# Mutating a minibinder against a nucleoside 2-deoxyribosyltransferase-like protein

The binder covered a largely hydrophobic helix at the N-terminus of its target, a nucleoside 2-deoxyribosyltransferase-like protein from Pseudomonadota, along with more polar patches on two other helices. It was a helical minibinder of 76 residues whose first helix reached across these surfaces.

Target sequence: MPLRHCLSVALLLLSAWASAAPSVTIASPAPLPADDARPRVFLAGSIDNGRATDWQAEVSAALADMDVIILNPRRADWNPAWQSSTDEPEFVRQVRWELEALEQSDVVLMYFAPGSQSPITLLEFGLHAREGKLLVAAPEGFWRKGNVDITADHYGVPRFATLSSLIQATRMRLNALAAQRGDATDTNTTAGNDPAQVH

Starting binder: MSLKEYAVSSAYIIFGEIESDPSLSPEEVLEEMEEAMAEFKEIGENGKGFSEEDKQFFRFLYEALKEIYEKYKRNQ

The two are predicted to dock like this:
């Protein structure tokens, strides 16, 4: 069954190619758009001063066909000599950007790469676990996997075994948000023009 | 977005369909991917009834799924 399904999926995707609306990635420190109603996904996870595998690029490629905004904190121009201090303007700019982008996101794709420590990602997990927008993967090999998994279960944060399953869950959530906003936009337009619907 | 970029996101969708089947072991996931890759390669090279652009999509899809396959295999 999976092979026949895979070919059918490929043919469906090919038929949709001409009308695909590609994602837009906004990487730190580019300004966050104010008047864009597209669903927003923040890519939370280790960067390790650029030494970690660029899984953010992999996620961006996997979501390229979706009409969404990807908020990527990973900067190609990051200078590892910048101090993690309130006295370092570029560090302050980065942290402020990340805080605002997390607050504006509709979905947080949170990935705890194996072999990483990810202390800032752990901080972000604690800050956002209760908001209903985190999707998390802490695969085997993450040094605090147990803490993440137990905390996620406690607060009802969906958790996934792999980056691939995290991406698929993220796609499903973003598609649902887009559909909901399309329905709400149509309803609001009609309600604004029809006094009877005000009741 | 280029056709190549679209084929990459398509490969992730197809991989997700295979990997999400709870009845498949990791070895069976690899086998299903190999079968899908072989079909996409054949269509991309010899697909009768497909335009050249459509065949190019299947060639890009093959290469993208192959990269995902090799990464998945290493992690097993």
């Amino acid at each position: 069954m999976p092979l026949r399904h895979c070919l059918s999926v490929a043919l469906l995707l090919l038929s949709a190619w001409a009308s695909a609306a590609p994602s837009v990635t906004i990487a730190s420190p580019a300004p966050l758009p104010a008047d864009d109603a597209r669903p927003r996904v923040f890519l939370a996870g280790s960067i390790d001063n650029g030494r970690a595998t660029d899984w953010q690029a992999e996620v961006s490629a996997a979501l390229a066909d979706m009409d969404v905004i990807i908020l990527n904190p990973r900067r190609a121009d990051w200078n590892p000599a910048w101090q993690s201090s309130t006295d370092e303007p570029e560090f302050v700019r980065q942290v402020r950007w990340e805080l605002e982008a997390l607050e504006q996101s509709d979905v947080v794709l949170m990935y705890f790469a194996p072999g990483s420590q990810s202390p800032i990602t752990l901080l972000e997990f604690g800050l956002h676990a209760r908001e209903g927008k985190l999707l998390v993967a802490a695969p085997e090999g993450f040094w605090r996997k147990g803490n993440v998994d137990i905390t996620a279960d406690h607060y009802g944060v969906p958790r996934f075994a792999t980056l691939s399953s995290l991406i698929q869950a993220t796609r499903m959530r973003l598609n649902a948000l887009a559909a909901q906003r399309g329905d709400a936009t149509d309803t609001n337009t009609t309600a604004g023009n029809d006094p009877a619907q005000v009741h | 977005m280029s056709l190549k970029e679209y084929a990459v996101s398509s490969a992730y969708i197809i991989f997700g369909e295979i990997e999400s089947d709870p009845s498949l072991s990791p070895e069976e996931v690899l086998e299903e991917m190999e079968e899908a890759m072989a079909e996409f390669k054949e269509i991309g090279e010899n697909g009768k009834g497909f335009s050249e652009e459509d065949k190019q999509f299947f060639r890009f899809l093959y290469e993208a799924l192959k990269e995902i396959y090799e990464k998945y295999k290493r992690n097993q």

All structures and effects on binding were predictions from computer models, not measurements. Each trial mutated the best binder so far, called the parent, and was compared with it.

## 1. Position 24

The first trial put alanine in place of Leu24, a binder loop residue with no consistent target contact. The calculation strongly disfavored it. Ala24 made no lasting contact either, and binder Ser9 gained a hydrogen bond to the backbone of target Ala62. The contacts did not explain the loss, though leucine may have supported the binder's own fold.

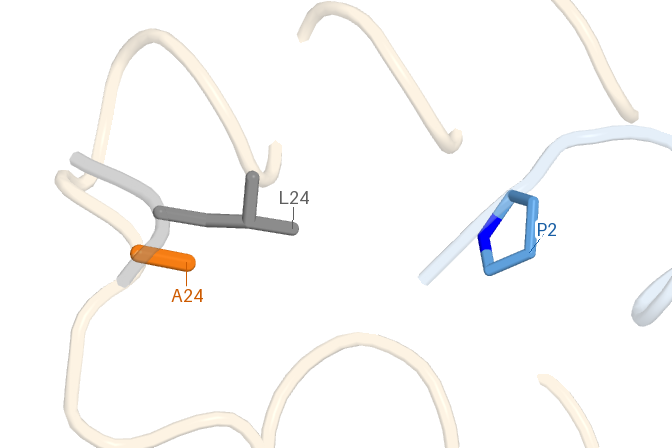
Alanine in place of Leu24 near target Pro2, with the old side chain gray, the new one orange and the target blue. The close-ups each come from a single predicted structure, whose polar contacts are dashed; the description keeps to bonds found in a majority of the models.

## 2. Position 13

Ile13, on the binder's first helix, rested against target Leu13 and Arg171. With histidine in its place, computed binding fell sharply, and the variant could not be positioned reliably on the target. A flat, polar ring was probably a poor substitute for an aliphatic side chain beside the target's leucine.

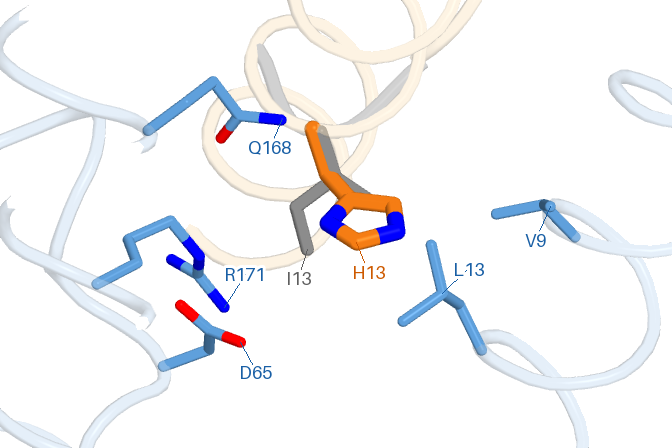
Histidine in place of Ile13, overlaid on the parent's pose, with target Val9, Leu13, Asp65, Gln168 and Arg171.

## 3. Positions 16 and 57

This trial combined alanine in place of Gly16 with tyrosine in place of Phe57. The glycine, in the first helix, only grazed target Ser164 and Gln168, while the phenylalanine, in the third, lay against target Leu14.

The pair was predicted to be highly beneficial and became the parent. Ala16 packed against Ser164, and Tyr57 kept the Leu14 contact. Binder Glu17 gained a hydrogen bond to target Gln168 and binder Ile13 reached target Ala62, although a few other contacts lapsed. Alanine may have filled a small gap and steadied the helix, but neither mutation was tested alone.

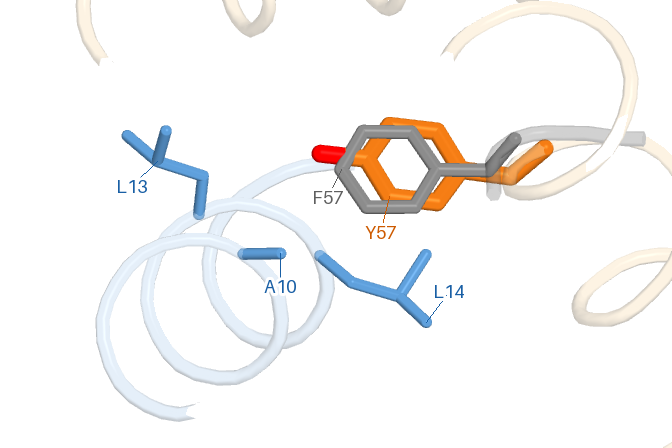
Tyrosine in place of Phe57, with target Ala10, Leu13 and Leu14.

## 4. Position 15

Valine went in place of Phe15, a first-helix residue that now only brushed target Glu58 and Ser164. Computed binding went down steeply. Val15 remained marginally in contact with Ser164, but binder Tyr12 lost its packing against target Glu58 and Ala61, and binder Ile13 left target Ala62. The large ring may have braced these neighbors, and valine is also a poorer helix former.

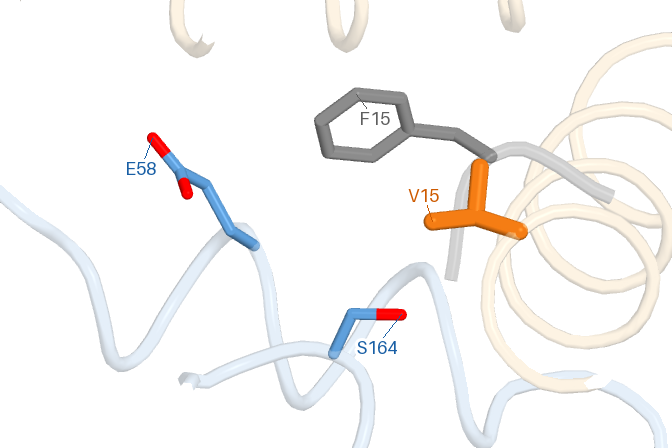
Valine in place of Phe15, with target Glu58 and Ser164.

## 5. Positions 12 and 20

The mutations were histidine in place of Tyr12 and threonine in place of Ser20. The tyrosine covered target Glu58, Ala61 and Ala62; the serine lay against target Ser164 and Ser165 and hydrogen-bonded to Gln168.

Together they were predicted to be deleterious. Both new residues kept those contacts, and Thr20 and binder Ala16 made additional ones with Gln168, but binder Glu17 lost its hydrogen bond to that glutamine. Either a smaller ring at position 12 or crowding around Gln168 could have been responsible.

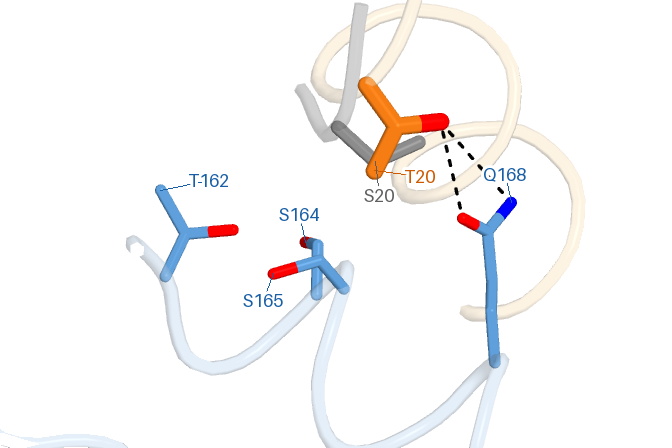
Threonine in place of Ser20, with target Thr162, Ser164, Ser165 and Gln168.

## 6. Positions 1 and 32

Histidine was introduced in place of Met1, which touched target Pro22 and Ala64, along with arginine in place of Glu32, a second-helix residue that scarcely reached target Leu3. The calculation disfavored this pair heavily and gave no dependable binding geometry. Losing a flexible hydrophobic side chain or reversing a charge might each have mattered.

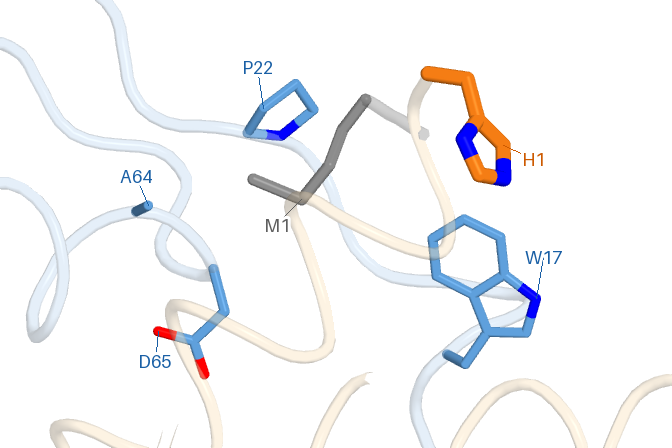
Histidine in place of Met1, overlaid on the parent's pose, with target Trp17, Pro22, Ala64 and Asp65.

## 7. Position 9

The parent's Ser9, in the first helix, hydrogen-bonded to the backbone of target Ala61. Aspartate in its place was predicted to be strongly deleterious. Asp9 found no stable partner, and binder Met1, Tyr6 and Tyr12 each lost some packing. Aspartate cannot donate a side-chain hydrogen bond as serine does, and its charge probably suited a surface bearing target Glu58 and Asp65 poorly.

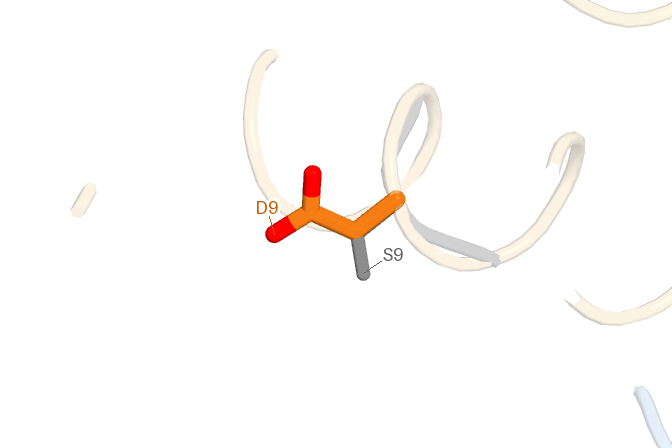
Aspartate in place of Ser9, with the parent overlaid on the new pose and no target residue close enough to draw.

## 8. Position 50

Next came serine in place of Phe50, a binder loop residue that leaned on target Leu11. The predicted effect was about neutral, and the parent was retained. Ser50 had no persistent target contact, which suggested that this hydrophobic contact contributed little, perhaps because it lay at the rim of the interface.

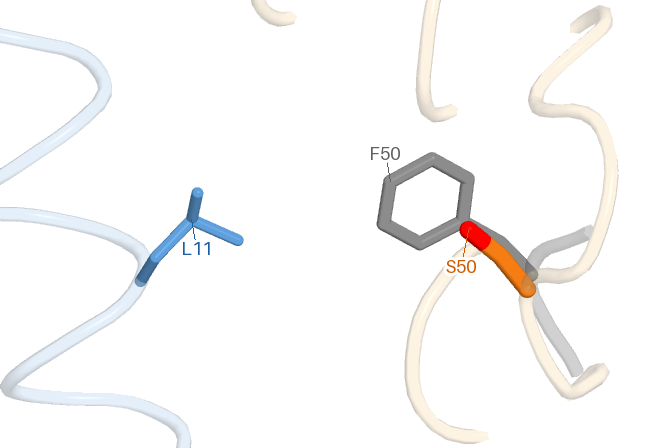
Serine in place of Phe50, with target Leu11.

## 9. Position 19

Aspartate was tried in place of Glu19, which packed against and hydrogen-bonded to target Ser164 from late in the first helix. Computed binding went up, and this variant became the parent. Asp19 made the same contacts, so these alone did not account for the gain. A shorter side chain may have held the carboxylate near the serine while giving up less flexibility.

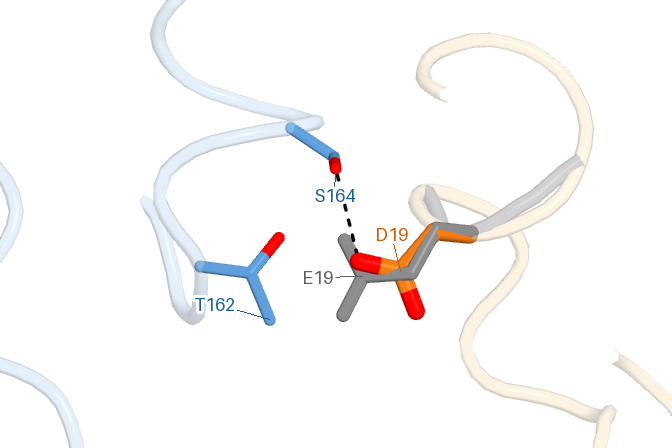
Aspartate in place of Glu19, with target Thr162 and Ser164.

## 10. Positions 17 and 18

This variant carried arginine in place of Glu17 and tryptophan in place of Ile18. The glutamate had bridged target His5 and Gln168 through hydrogen bonds, and the isoleucine had sat against target Cys6.

Computed binding dropped markedly, and the model settled on no trustworthy arrangement. Arginine could not have accepted hydrogen bonds as glutamate can, and tryptophan may have been too bulky, but their effects could not be separated.

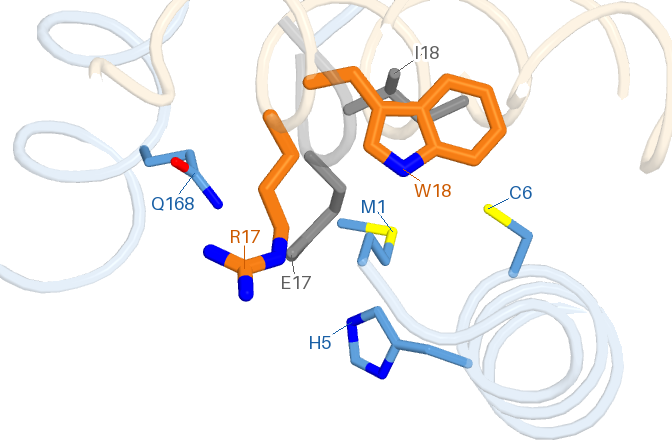
Arginine in place of Glu17 and tryptophan in place of Ile18, overlaid on the parent's pose, with target Met1, His5, Cys6 and Gln168.

## 11. Positions 13 and 24

Leucine in place of Ile13 was paired with valine in place of Leu24. The isoleucine contacted target Leu13, Ala62 and Arg171, whereas binder Leu24 just skimmed target Met1.

Both mutations were conservative, and the calculation strongly disfavored the combination. The new leucine kept the isoleucine's partners, while Val24 had no regular contact, leaving no clear explanation at the interface. Since alanine at position 24 had been costly by itself, shortening that side chain was a plausible cause here too.

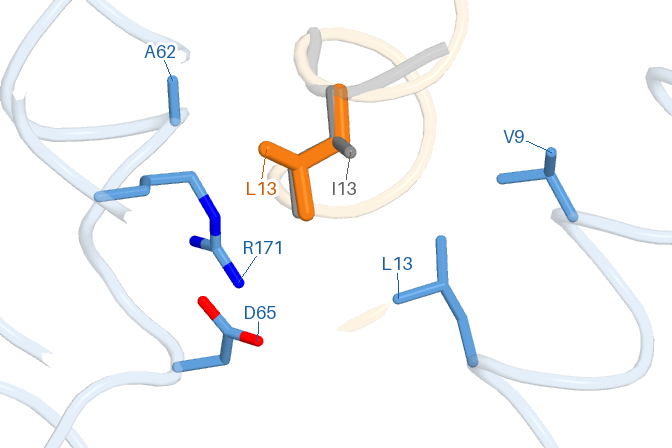
Leucine in place of Ile13, with target Val9, Leu13, Ala62, Asp65 and Arg171.

## 12. Positions 3 and 36

Tyrosine went in place of Leu3, which met target Trp17 from the first helix, and leucine in place of Ala36, which met target Cys6 from the second. The prediction was a large loss of binding, with the variant's placement left uncertain. Both side chains had grown, so either might have overfilled its space against the target's N-terminal helix.

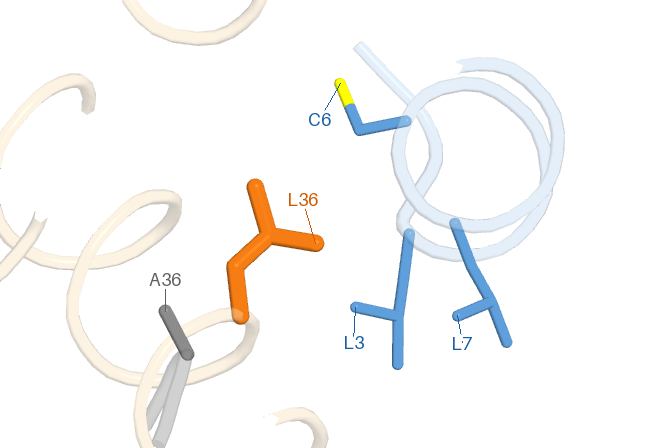
Leucine in place of Ala36, with target Leu3, Cys6 and Leu7.

## 13. Positions 16 and 57

This trial used valine in place of Ala16, which packed against target Ser164, and arginine in place of Tyr57, which lay on target Leu14. Computed binding went down substantially, and no reliable complex emerged. Valine may have been too wide for a spot that accommodated glycine and alanine, or a charged side chain may have suited Leu14 less well than an aromatic ring.

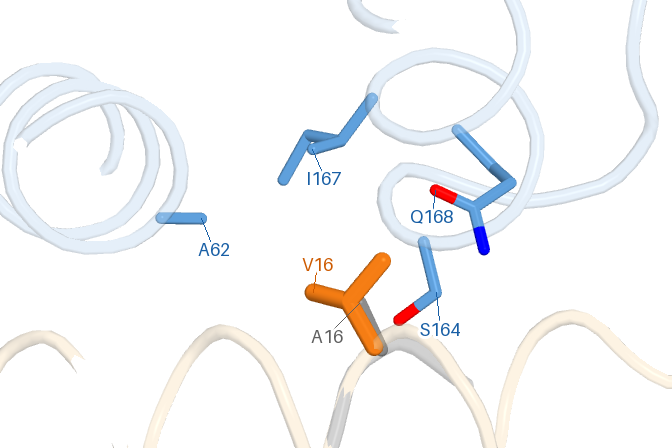
Valine in place of Ala16, with target Ala62, Ser164, Ile167 and Gln168.

## 14. Position 19

Histidine was tested in place of Asp19, which touched and hydrogen-bonded to target Ser164. The calculation disfavored the mutation. The binder shifted, with His19 against target Pro29 and binder Glu5 close to the like charge of target Asp36. Both glutamate and aspartate had held Ser164, so a carboxylate at position 19 probably helped anchor the helix.

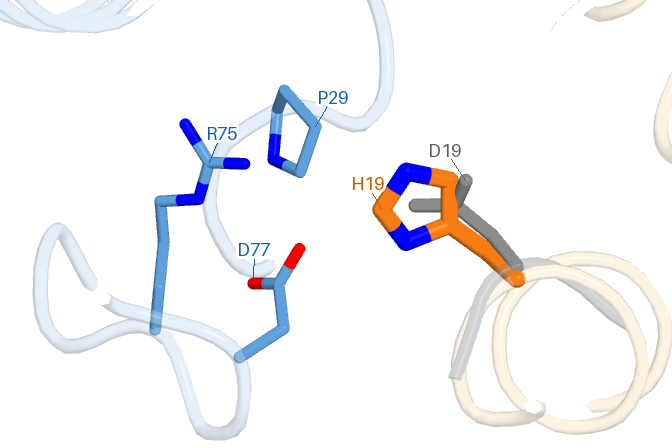
Histidine in place of Asp19, with the parent overlaid on the new pose and target Pro29, Arg75 and Asp77 shown.

## 15. Position 61

Asparagine was put in place of Leu61, a third-helix residue in only glancing contact with target Ala10. This was predicted to be highly deleterious. Asn61 stayed marginal, and binder Tyr57 gained a hydrogen bond to the Ala10 backbone, but binder Ala16 lost its packing against target Ser164, as did binder Met1 against target Ala64. A polar side chain may have disturbed the hydrophobic packing between the binder's helices.

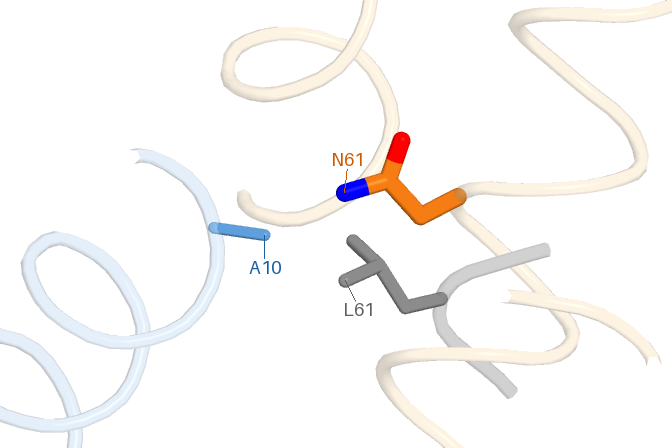
Asparagine in place of Leu61, with target Ala10.

## The resulting design and the target's preferences

The best design came from trial 9 and carried Ala16, Asp19 and Tyr57. Its computed binding was far better than that of the starting binder, and its interface was modelled with confidence.

Final binder: MSLKEYAVSSAYIIFAEIDSDPSLSPEEVLEEMEEAMAEFKEIGENGKGFSEEDKQYFRFLYEALKEIYEKYKRNQ

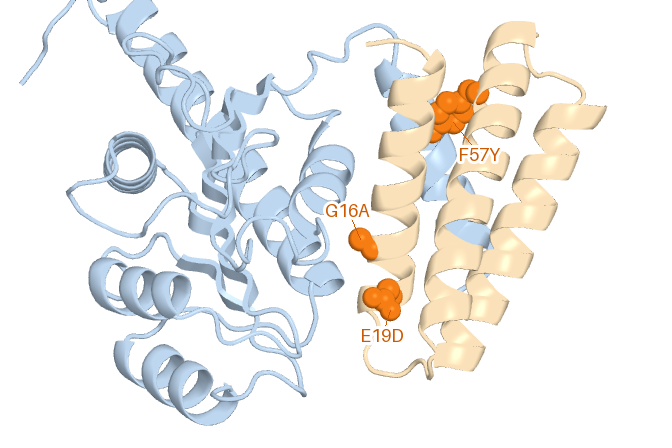
The final complex, with the target pale blue, the binder pale orange and the side chains that differ from the start as orange spheres.

The predictions favored hydrophobic cover for the target's N-terminal helix, supplied by binder Leu3, Tyr6, Ile13, Ile14, Ile18, Ala36, Phe40, Tyr57 and Phe58, though several of these were never varied. Binder Phe50 appeared dispensable. On the polar patches, the favored binder had a serine hydroxyl at position 9 for the backbone of target Ala61, tyrosine at 12 over target Glu58, and glutamate at 17 between target His5 and Gln168. Around target Ser164, it had small residues at 16 and 20 and an acid at 19, preferably aspartate.

The calculations argued against aspartate at binder position 9, histidine at 13 or 19, and, less certainly because the mutations came in pairs, added bulk at 3, 16, 18 or 36. They also favored keeping large hydrophobic side chains at binder positions 15, 24 and 61, even though these hardly touched the target.